# A nanobody against a carrier domain-containing protein

The target is a carrier domain-containing protein, of which the sequence here may represent a single domain. The site is a mostly helical surface with adjoining loops, where methionines and aromatic side chains lie among polar and acidic ones.

Target sequence: MSLSKDKMRADIAEALEIAPEEITDEANLFDLGLDSMRLMSLVMTWQDEGEEGDLSEIWEHQTFGAWWGVVAAQRAGA

Starting nanobody (VHH): QVQLVESGGGLVQAGGSLRLSCAASGFTSGIDAMAWFRRAPGKEREFVAAINTASGSTFYTDSVKGRFTISRDHAKNTVSLQMNSLRPEDTAVYYCAALVPISPYGRGPYRLYWGQGTRVTVSA

The predicted pose of the binder on its target:
Amino acid sequence: MSLSKDKMRADIAEALEIAPEEITDEANLFDLGLDSMRLMSLVMTWQDEGEEGDLSEIWEHQTFGAWWGVVAAQRAGA
Amino acid sequence: QVQLVESGGGLVQAGGSLRLSCAASGFTSGIDAMAWFRRAPGKEREFVAAINTASGSTFYTDSVKGRFTISRDHAKNTVSLQMNSLRPEDTAVYYCAALVPISPYGRGPYRLYWGQGTRVTVSA
């Protein structure tokens, strides 16, 4: 099952214990409370669910839109 | 100058074991986590295991859980990956990575520093 933008938003929201509506494309995930442990857990979960792209670049970005952009770019390059 | 140096790769038969090591040097700011990634032939690099340097919490991708163990020697600033019950599917170049916060407050975003990789080949 491939990762969708809506699923990414929902998974991040669940990890942060906030409403998905708070996660706009411009939202800074680290300001919302994301830490390295939750970040690693999310990336592993998405990888284990079948996302085949290299998600290592996601860690250098801070907004939700940029995170989705990493995933979208991996698929466009496939 | 920051440097990560992997060692311990090699050729092993299925069911065998290898232990990889990664030595970190030259880091002036704290490392938040150390991790192992791998790139199998024809595939993108994937996350294998990670360890948080402060808490010691470990993380593993499902395909290696129960077979691989990541550990850190704080005194030597090294991280190791014990790989047991190896399978041909584990064949890859294994990369060490260090996760360093860019923010002065120790929060993300993070910069990843990479080693050059060590090759692991698991024969059937």

All structures and binding effects described here come from computation, not experiment. Residues are numbered sequentially along each chain, without an antibody numbering scheme. Each round makes one swap in the current lead, the best binder so far, and is judged against it.

## The CDR3 aromatic contact

Round 1 makes p.Tyr110Asn in CDR3. The tyrosine rests against target Phe30, Ser36 and Leu39, hydrogen-bonds to the Ser36 backbone, and shares a main-chain hydrogen bond with target Trp59. Predicted affinity falls, and tyrosine stays. The variant cannot be placed reliably on the target; a short, polar amide probably cannot replace the ring's packing.

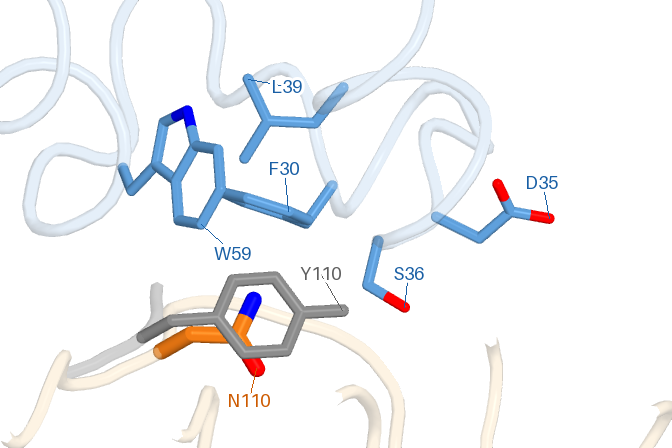
The p.Tyr110Asn swap, with the old side chain gray, the new one orange, and target Phe30, Ser36, Leu39 and Trp59 blue. Dashes in these pictures mark polar contacts in a single prediction; the text goes by what most predictions agree on, which may be fewer bonds.

## CDR1 and CDR2 at the target's methionines

Round 2 tries p.Ala50Ile in CDR2, where alanine just grazes target Met40. Predicted binding is essentially unchanged, so the swap is set aside. Isoleucine reaches target Met37 and Met40, and binder Tyr110 gains packing on target Trp59, but binder Ala33 and Phe37 lose contacts. The gains and losses may cancel.

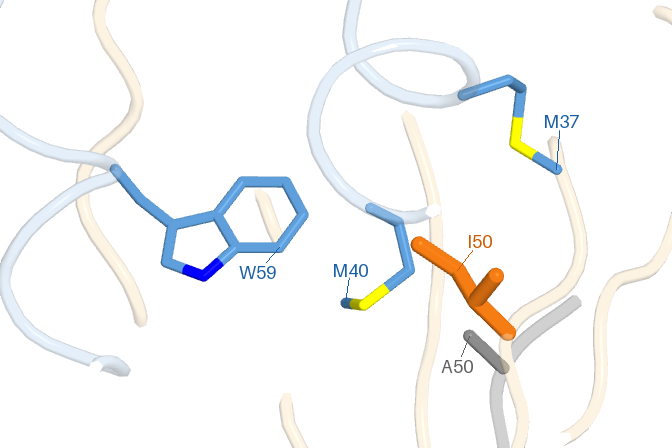
The p.Ala50Ile swap beside target Met37, Met40 and Trp59.

Round 3 brings p.Ala33Phe to CDR1, replacing an alanine that touches target Met40. Predicted binding is improved, and this variant becomes the current lead. The ring spans target Ser36, Met37 and Met40, while gains elsewhere include a salt bridge from binder Arg111 to target Glu60. Flexible, polarizable methionines fit well against aromatic rings, which likely explains the benefit.

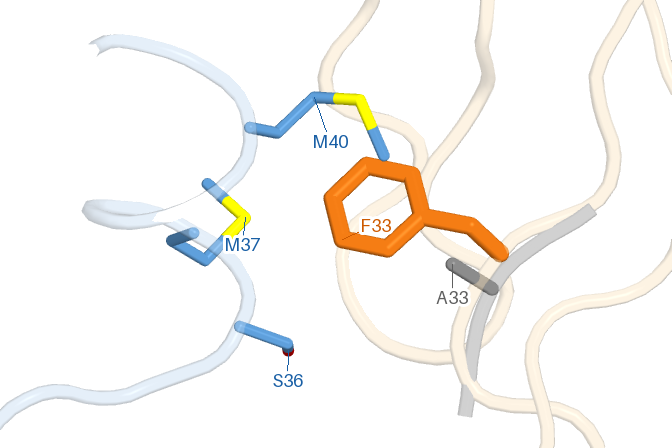
The p.Ala33Phe swap with target Ser36, Met37 and Met40.

In round 4, p.Phe59Trp alters a CDR2 ring lying across target Met37, Met40, Ser41 and Met44. Predicted affinity decreases sharply, and phenylalanine is retained. No dependable model of the complex emerges. Although tryptophan is also aromatic, its larger ring system may not fit against this helix.

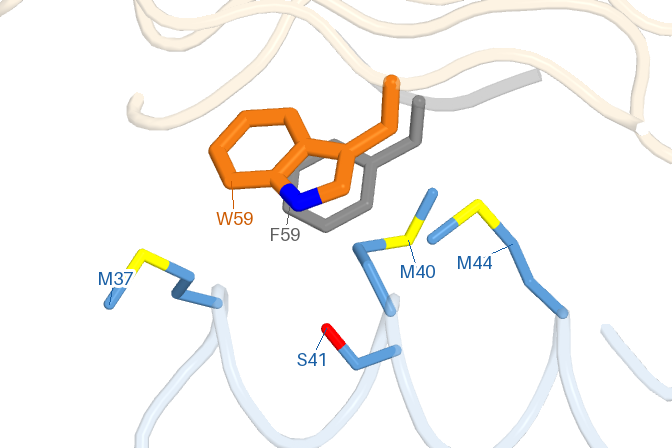
The p.Phe59Trp swap with target Met37, Met40, Ser41 and Met44.

Round 5 introduces p.Asn52His at a CDR2 position touching target Met37. Predicted affinity rises, and histidine joins the current lead. It touches the same methionine. Elsewhere, target Glu60 gains a hydrogen bond from the backbone of binder Leu112 and loses its salt bridge to binder Arg111. The local contacts offer no clear explanation.

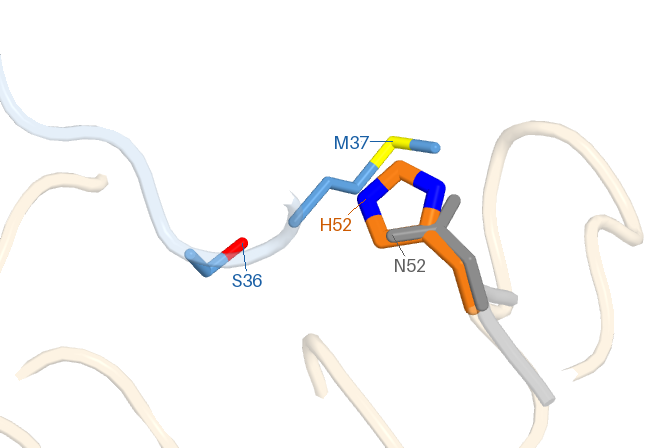
The p.Asn52His swap near target Ser36 and Met37.

## Along the CDR3 loop

Round 6 makes p.Tyr105Gly, removing a side chain that has no persistent contact with the target. The swap is predicted to boost binding and is carried forward. Glycine makes no lasting contact either, but binder Phe33 now reaches target Trp59. Any benefit is presumably indirect, perhaps through the extra backbone shapes that glycine allows.

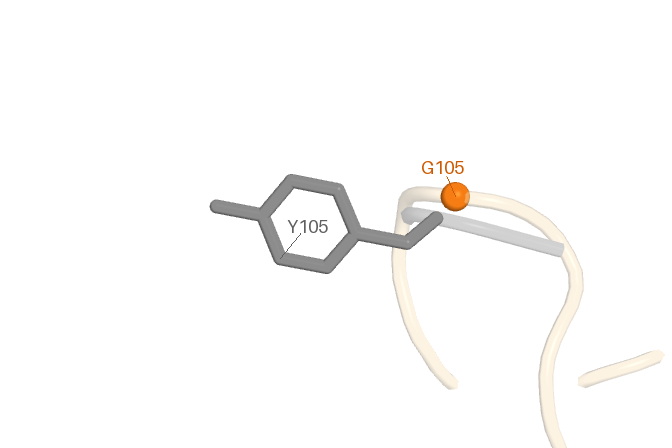
The p.Tyr105Gly swap, with no target residue near enough to draw.

Round 7 tests p.Gly108Arg, where glycine brushes target Phe30. Predicted binding is reduced, so glycine remains. Arginine only skims target Gln62, and binder Leu112 loses its packing against target Trp59. The long side chain may disturb the loop while offering little in return.

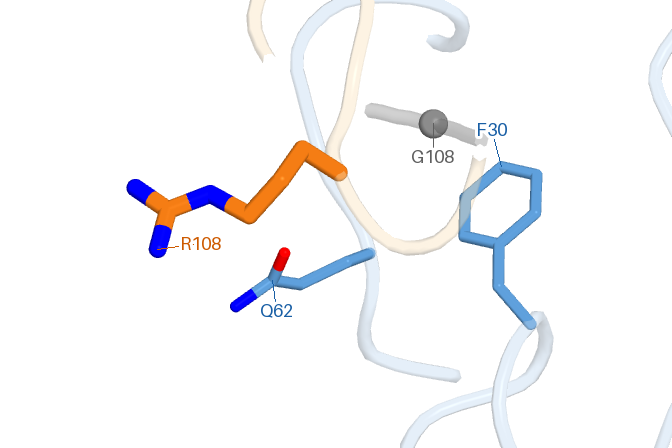
The p.Gly108Arg swap near target Phe30 and Gln62.

In round 8, p.Leu99Ile reshapes a side chain that leans on target Trp59. Predicted affinity increases, and the current lead takes up the swap. Isoleucine keeps that contact, while binder Tyr110 recovers interactions seen at the start: packing on target Leu39 and a hydrogen bond to the target Ser36 backbone. Branching closer to the main chain may help seat CDR3.

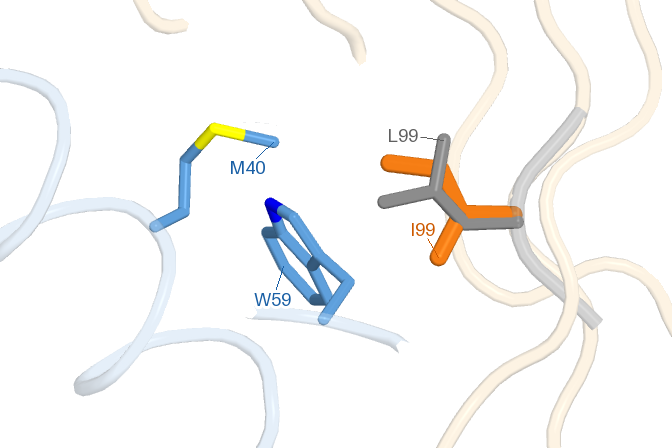
The p.Leu99Ile swap beside target Met40 and Trp59.

Round 9 makes p.Pro109Arg. The proline nestles against target Phe30, Glu60, His61 and Gln62. The swap is predicted to diminish binding and is dropped. Arginine retains only the Gln62 contact, and neighbouring binder Tyr110 loses its packing on target Leu39 and its hydrogen bonds to target Ser36 and Trp59. Proline's rigid ring probably both fits the surface and positions its neighbour.

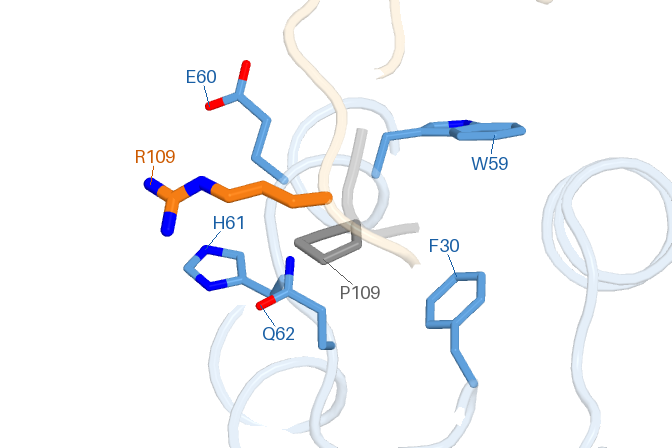
The p.Pro109Arg swap with target Phe30, Trp59, Glu60, His61 and Gln62.

Round 10, p.Tyr110Phe, removes the hydroxyl from the ring that contacts target Phe30, Ser36, Leu39 and Trp59. Predicted affinity holds roughly steady, and the current lead keeps tyrosine. Phenylalanine preserves the packing and the main-chain bond to Trp59, but not the hydrogen bond to Ser36. Binder Arg107 trades its salt bridge with target Asp31 for contacts with target Phe30 and Gly33. The ring appears to matter more than the hydroxyl.

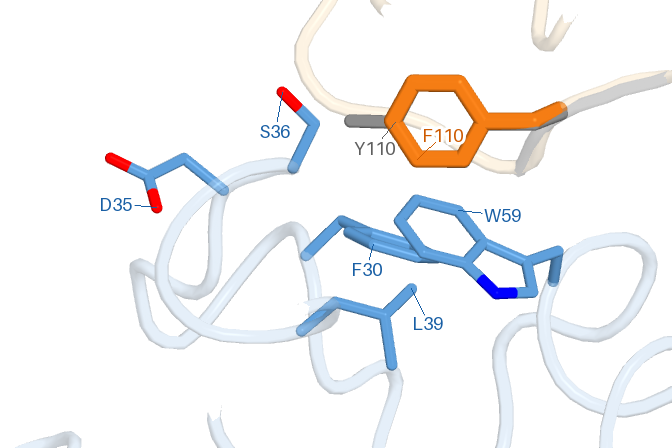
The p.Tyr110Phe swap among target Phe30, Ser36, Leu39 and Trp59.

Round 11 tries p.Pro109Leu, again replacing the proline set against target Phe30, Glu60, His61 and Gln62. Predicted affinity decreases, and proline stays. Leucine touches only Glu60 and Gln62, while binder Tyr110 loses its hydrogen bond to target Ser36 and its packing on target Leu39. Since charged and nonpolar replacements both fall short, proline's shape is the likely requirement.

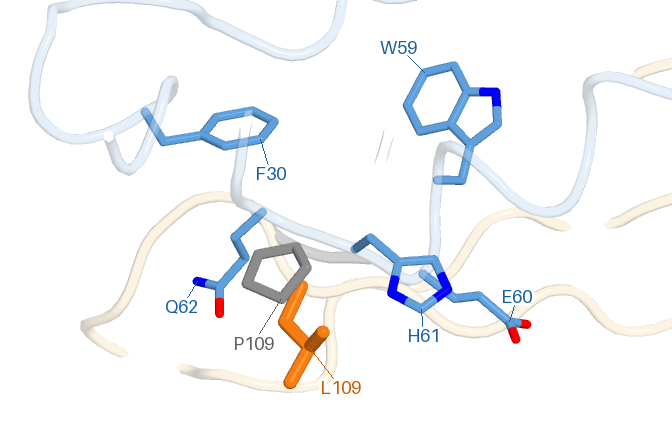
The p.Pro109Leu swap with target Phe30, Trp59, Glu60, His61 and Gln62.

## CDR1 and CDR2 around target Met37

Round 12 applies p.Phe33His to the ring now covering target Ser36, Met37, Met40 and Trp59. Predicted binding is about unchanged, leaving phenylalanine in place. Histidine keeps all but the Trp59 contact, although binder Tyr110 loses its hydrogen bond to target Ser36. A smaller, more polar ring seems adequate here.

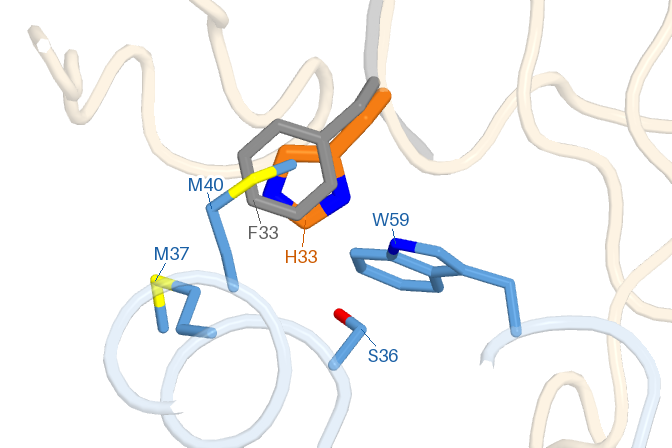
The p.Phe33His swap facing target Ser36, Met37, Met40 and Trp59.

Round 13, p.Phe33Ala, takes the same ring off that patch and restores the starting residue. Predicted affinity falls, so the reversal is not kept. Alanine scarcely reaches target Met40, and new contacts elsewhere, including a hydrogen bond from binder His52 to target Ser36, do not compensate. With rounds 3 and 12, this suggests that the position needs enough bulk to cover the methionines.

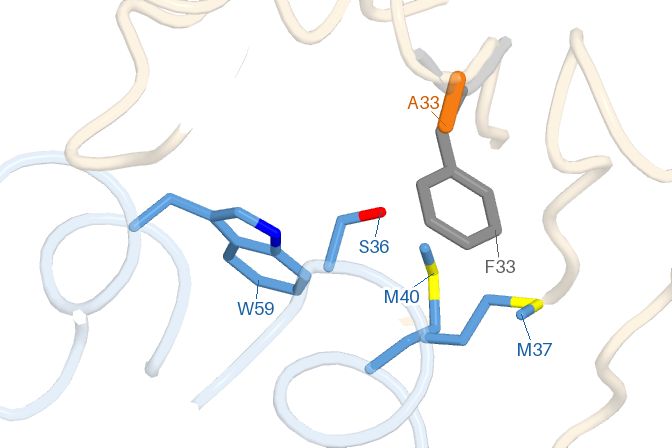
The p.Phe33Ala swap facing target Ser36, Met37, Met40 and Trp59.

In round 14, p.Ser57Glu lengthens a CDR2 side chain in marginal contact with target Met37. Predicted affinity hardly moves, and serine is retained. Glutamate lies more fully against the methionine, but a charged residue probably gains little from a nonpolar partner.

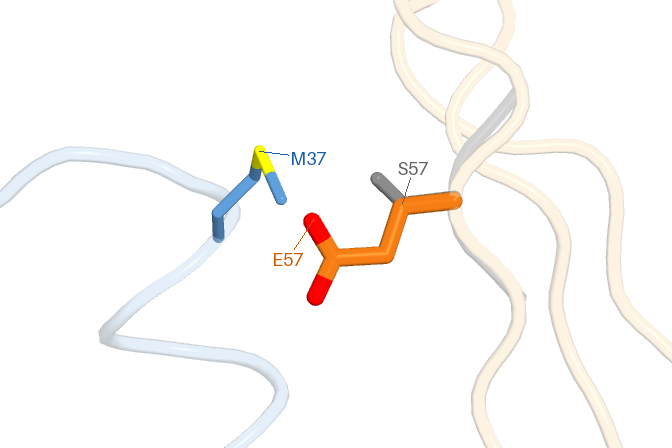
The p.Ser57Glu swap beside target Met37.

Round 15 makes p.His52Asn, undoing round 5 where histidine touches target Met37. Predicted binding is effectively unchanged, and histidine stays. Asparagine makes the same contact. Histidine's earlier advantage may therefore depend on the surrounding sequence, which has since changed; the contacts do not settle the question.

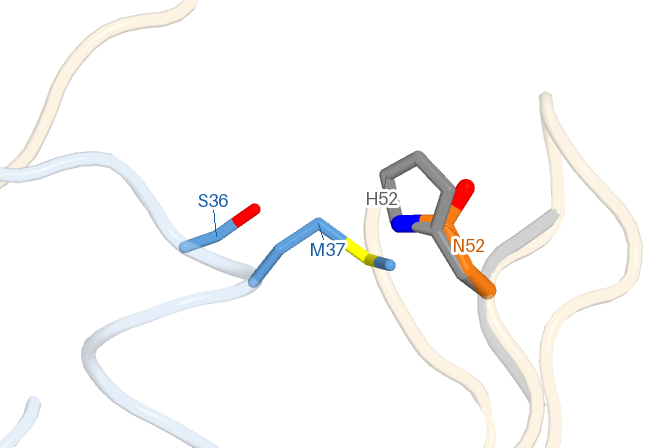
The p.His52Asn swap near target Ser36 and Met37.

## CDR3 at target Trp59 and Glu60

Round 16 tests p.Tyr110Pro. The tyrosine contacts target Phe30, Ser36, Leu39 and Trp59, with hydrogen bonds to the Ser36 and Trp59 backbones. Predicted binding is greatly reduced, and the swap is discarded. Proline touches only Phe30 and Trp59 and makes neither bond, while binder Pro109 and Leu112 lose contacts with target Glu60. Proline lacks both an aromatic ring and a backbone NH, and it may also distort the loop.

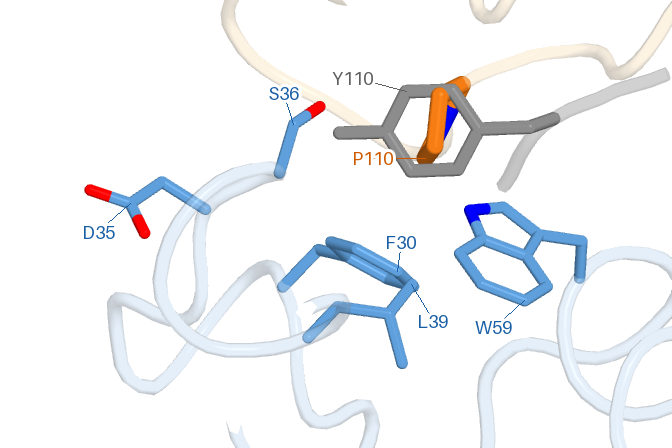
The p.Tyr110Pro swap among target Phe30, Ser36, Leu39 and Trp59.

Round 17 introduces p.Ile99Asp where isoleucine sits against target Trp59. Predicted affinity falls steeply, and isoleucine remains. The variant has no reliably modelled binding position. Leucine and isoleucine both offer the tryptophan a nonpolar surface, whereas burying a carboxylate there would probably be costly.

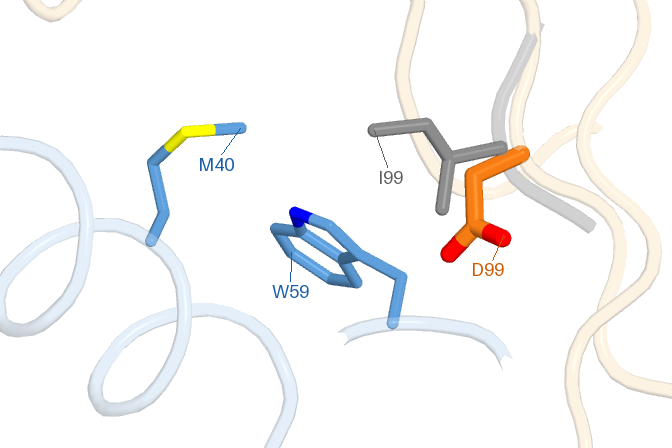
The p.Ile99Asp variant laid onto the earlier design's pose, with target Met40 and Trp59.

Round 18 makes p.Arg111Lys, where arginine forms a salt bridge with target Glu60 in the current lead. Predicted affinity stays about level, and arginine is kept. Lysine makes only faint contact with Glu60, suggesting that the bridge contributes little.

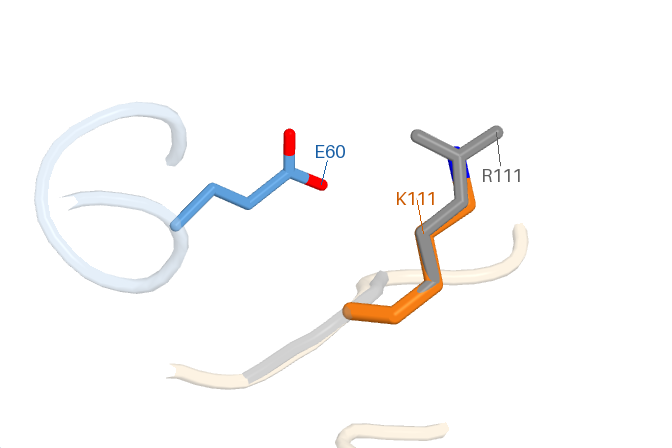
The p.Arg111Lys swap beside target Glu60.

## The interface as a whole

The best design overall is the one from round 8, p.Ala33Phe/p.Asn52His/p.Leu99Ile/p.Tyr105Gly. Its predicted binding is greatly improved over the start, and its interface is modelled with confidence.

Final nanobody: QVQLVESGGGLVQAGGSLRLSCAASGFTSGIDFMAWFRRAPGKEREFVAAIHTASGSTFYTDSVKGRFTISRDHAKNTVSLQMNSLRPEDTAVYYCAAIVPISPGGRGPYRLYWGQGTRVTVSA

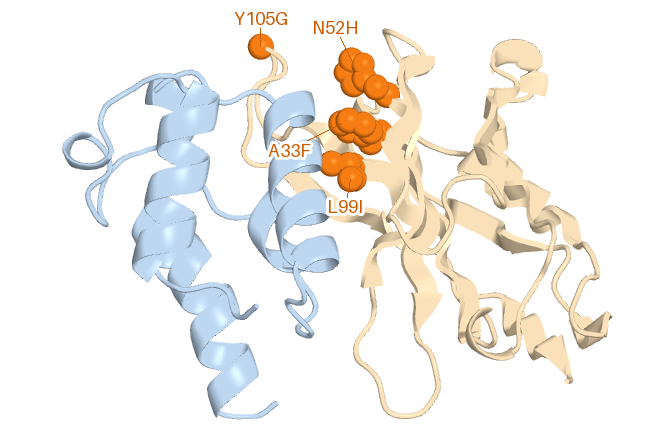
The whole final complex, with the target pale blue, the binder pale orange, and side chains that differ from the start as orange spheres.

The predictions favor a binder that covers the target's methionines with rings of suitable size: phenylalanine or histidine at binder position 33, and phenylalanine at 59. In CDR3, they favor isoleucine at 99 against target Trp59, glycine at 105 and 108, proline at 109, and tyrosine or phenylalanine at 110 with its main-chain hydrogen bond intact. Binder positions 50, 57 and 111 tolerate the swaps tried, and the case for histidine at 52 is mixed. Framework contacts, such as binder Phe47 against target Met40 and Met44 and the salt bridge from binder Arg45 to target Asp54, extend the interface but remain untested.

The binder choices to avoid, according to the predictions, are alanine at 33, tryptophan at 59, a negative charge at 99, arginine at 108, and loss of either the proline at 109 or the aromatic ring at 110. Despite the acidic residues at this site, neither added arginine helps, and fit and loop shape appear to count for more than extra charge.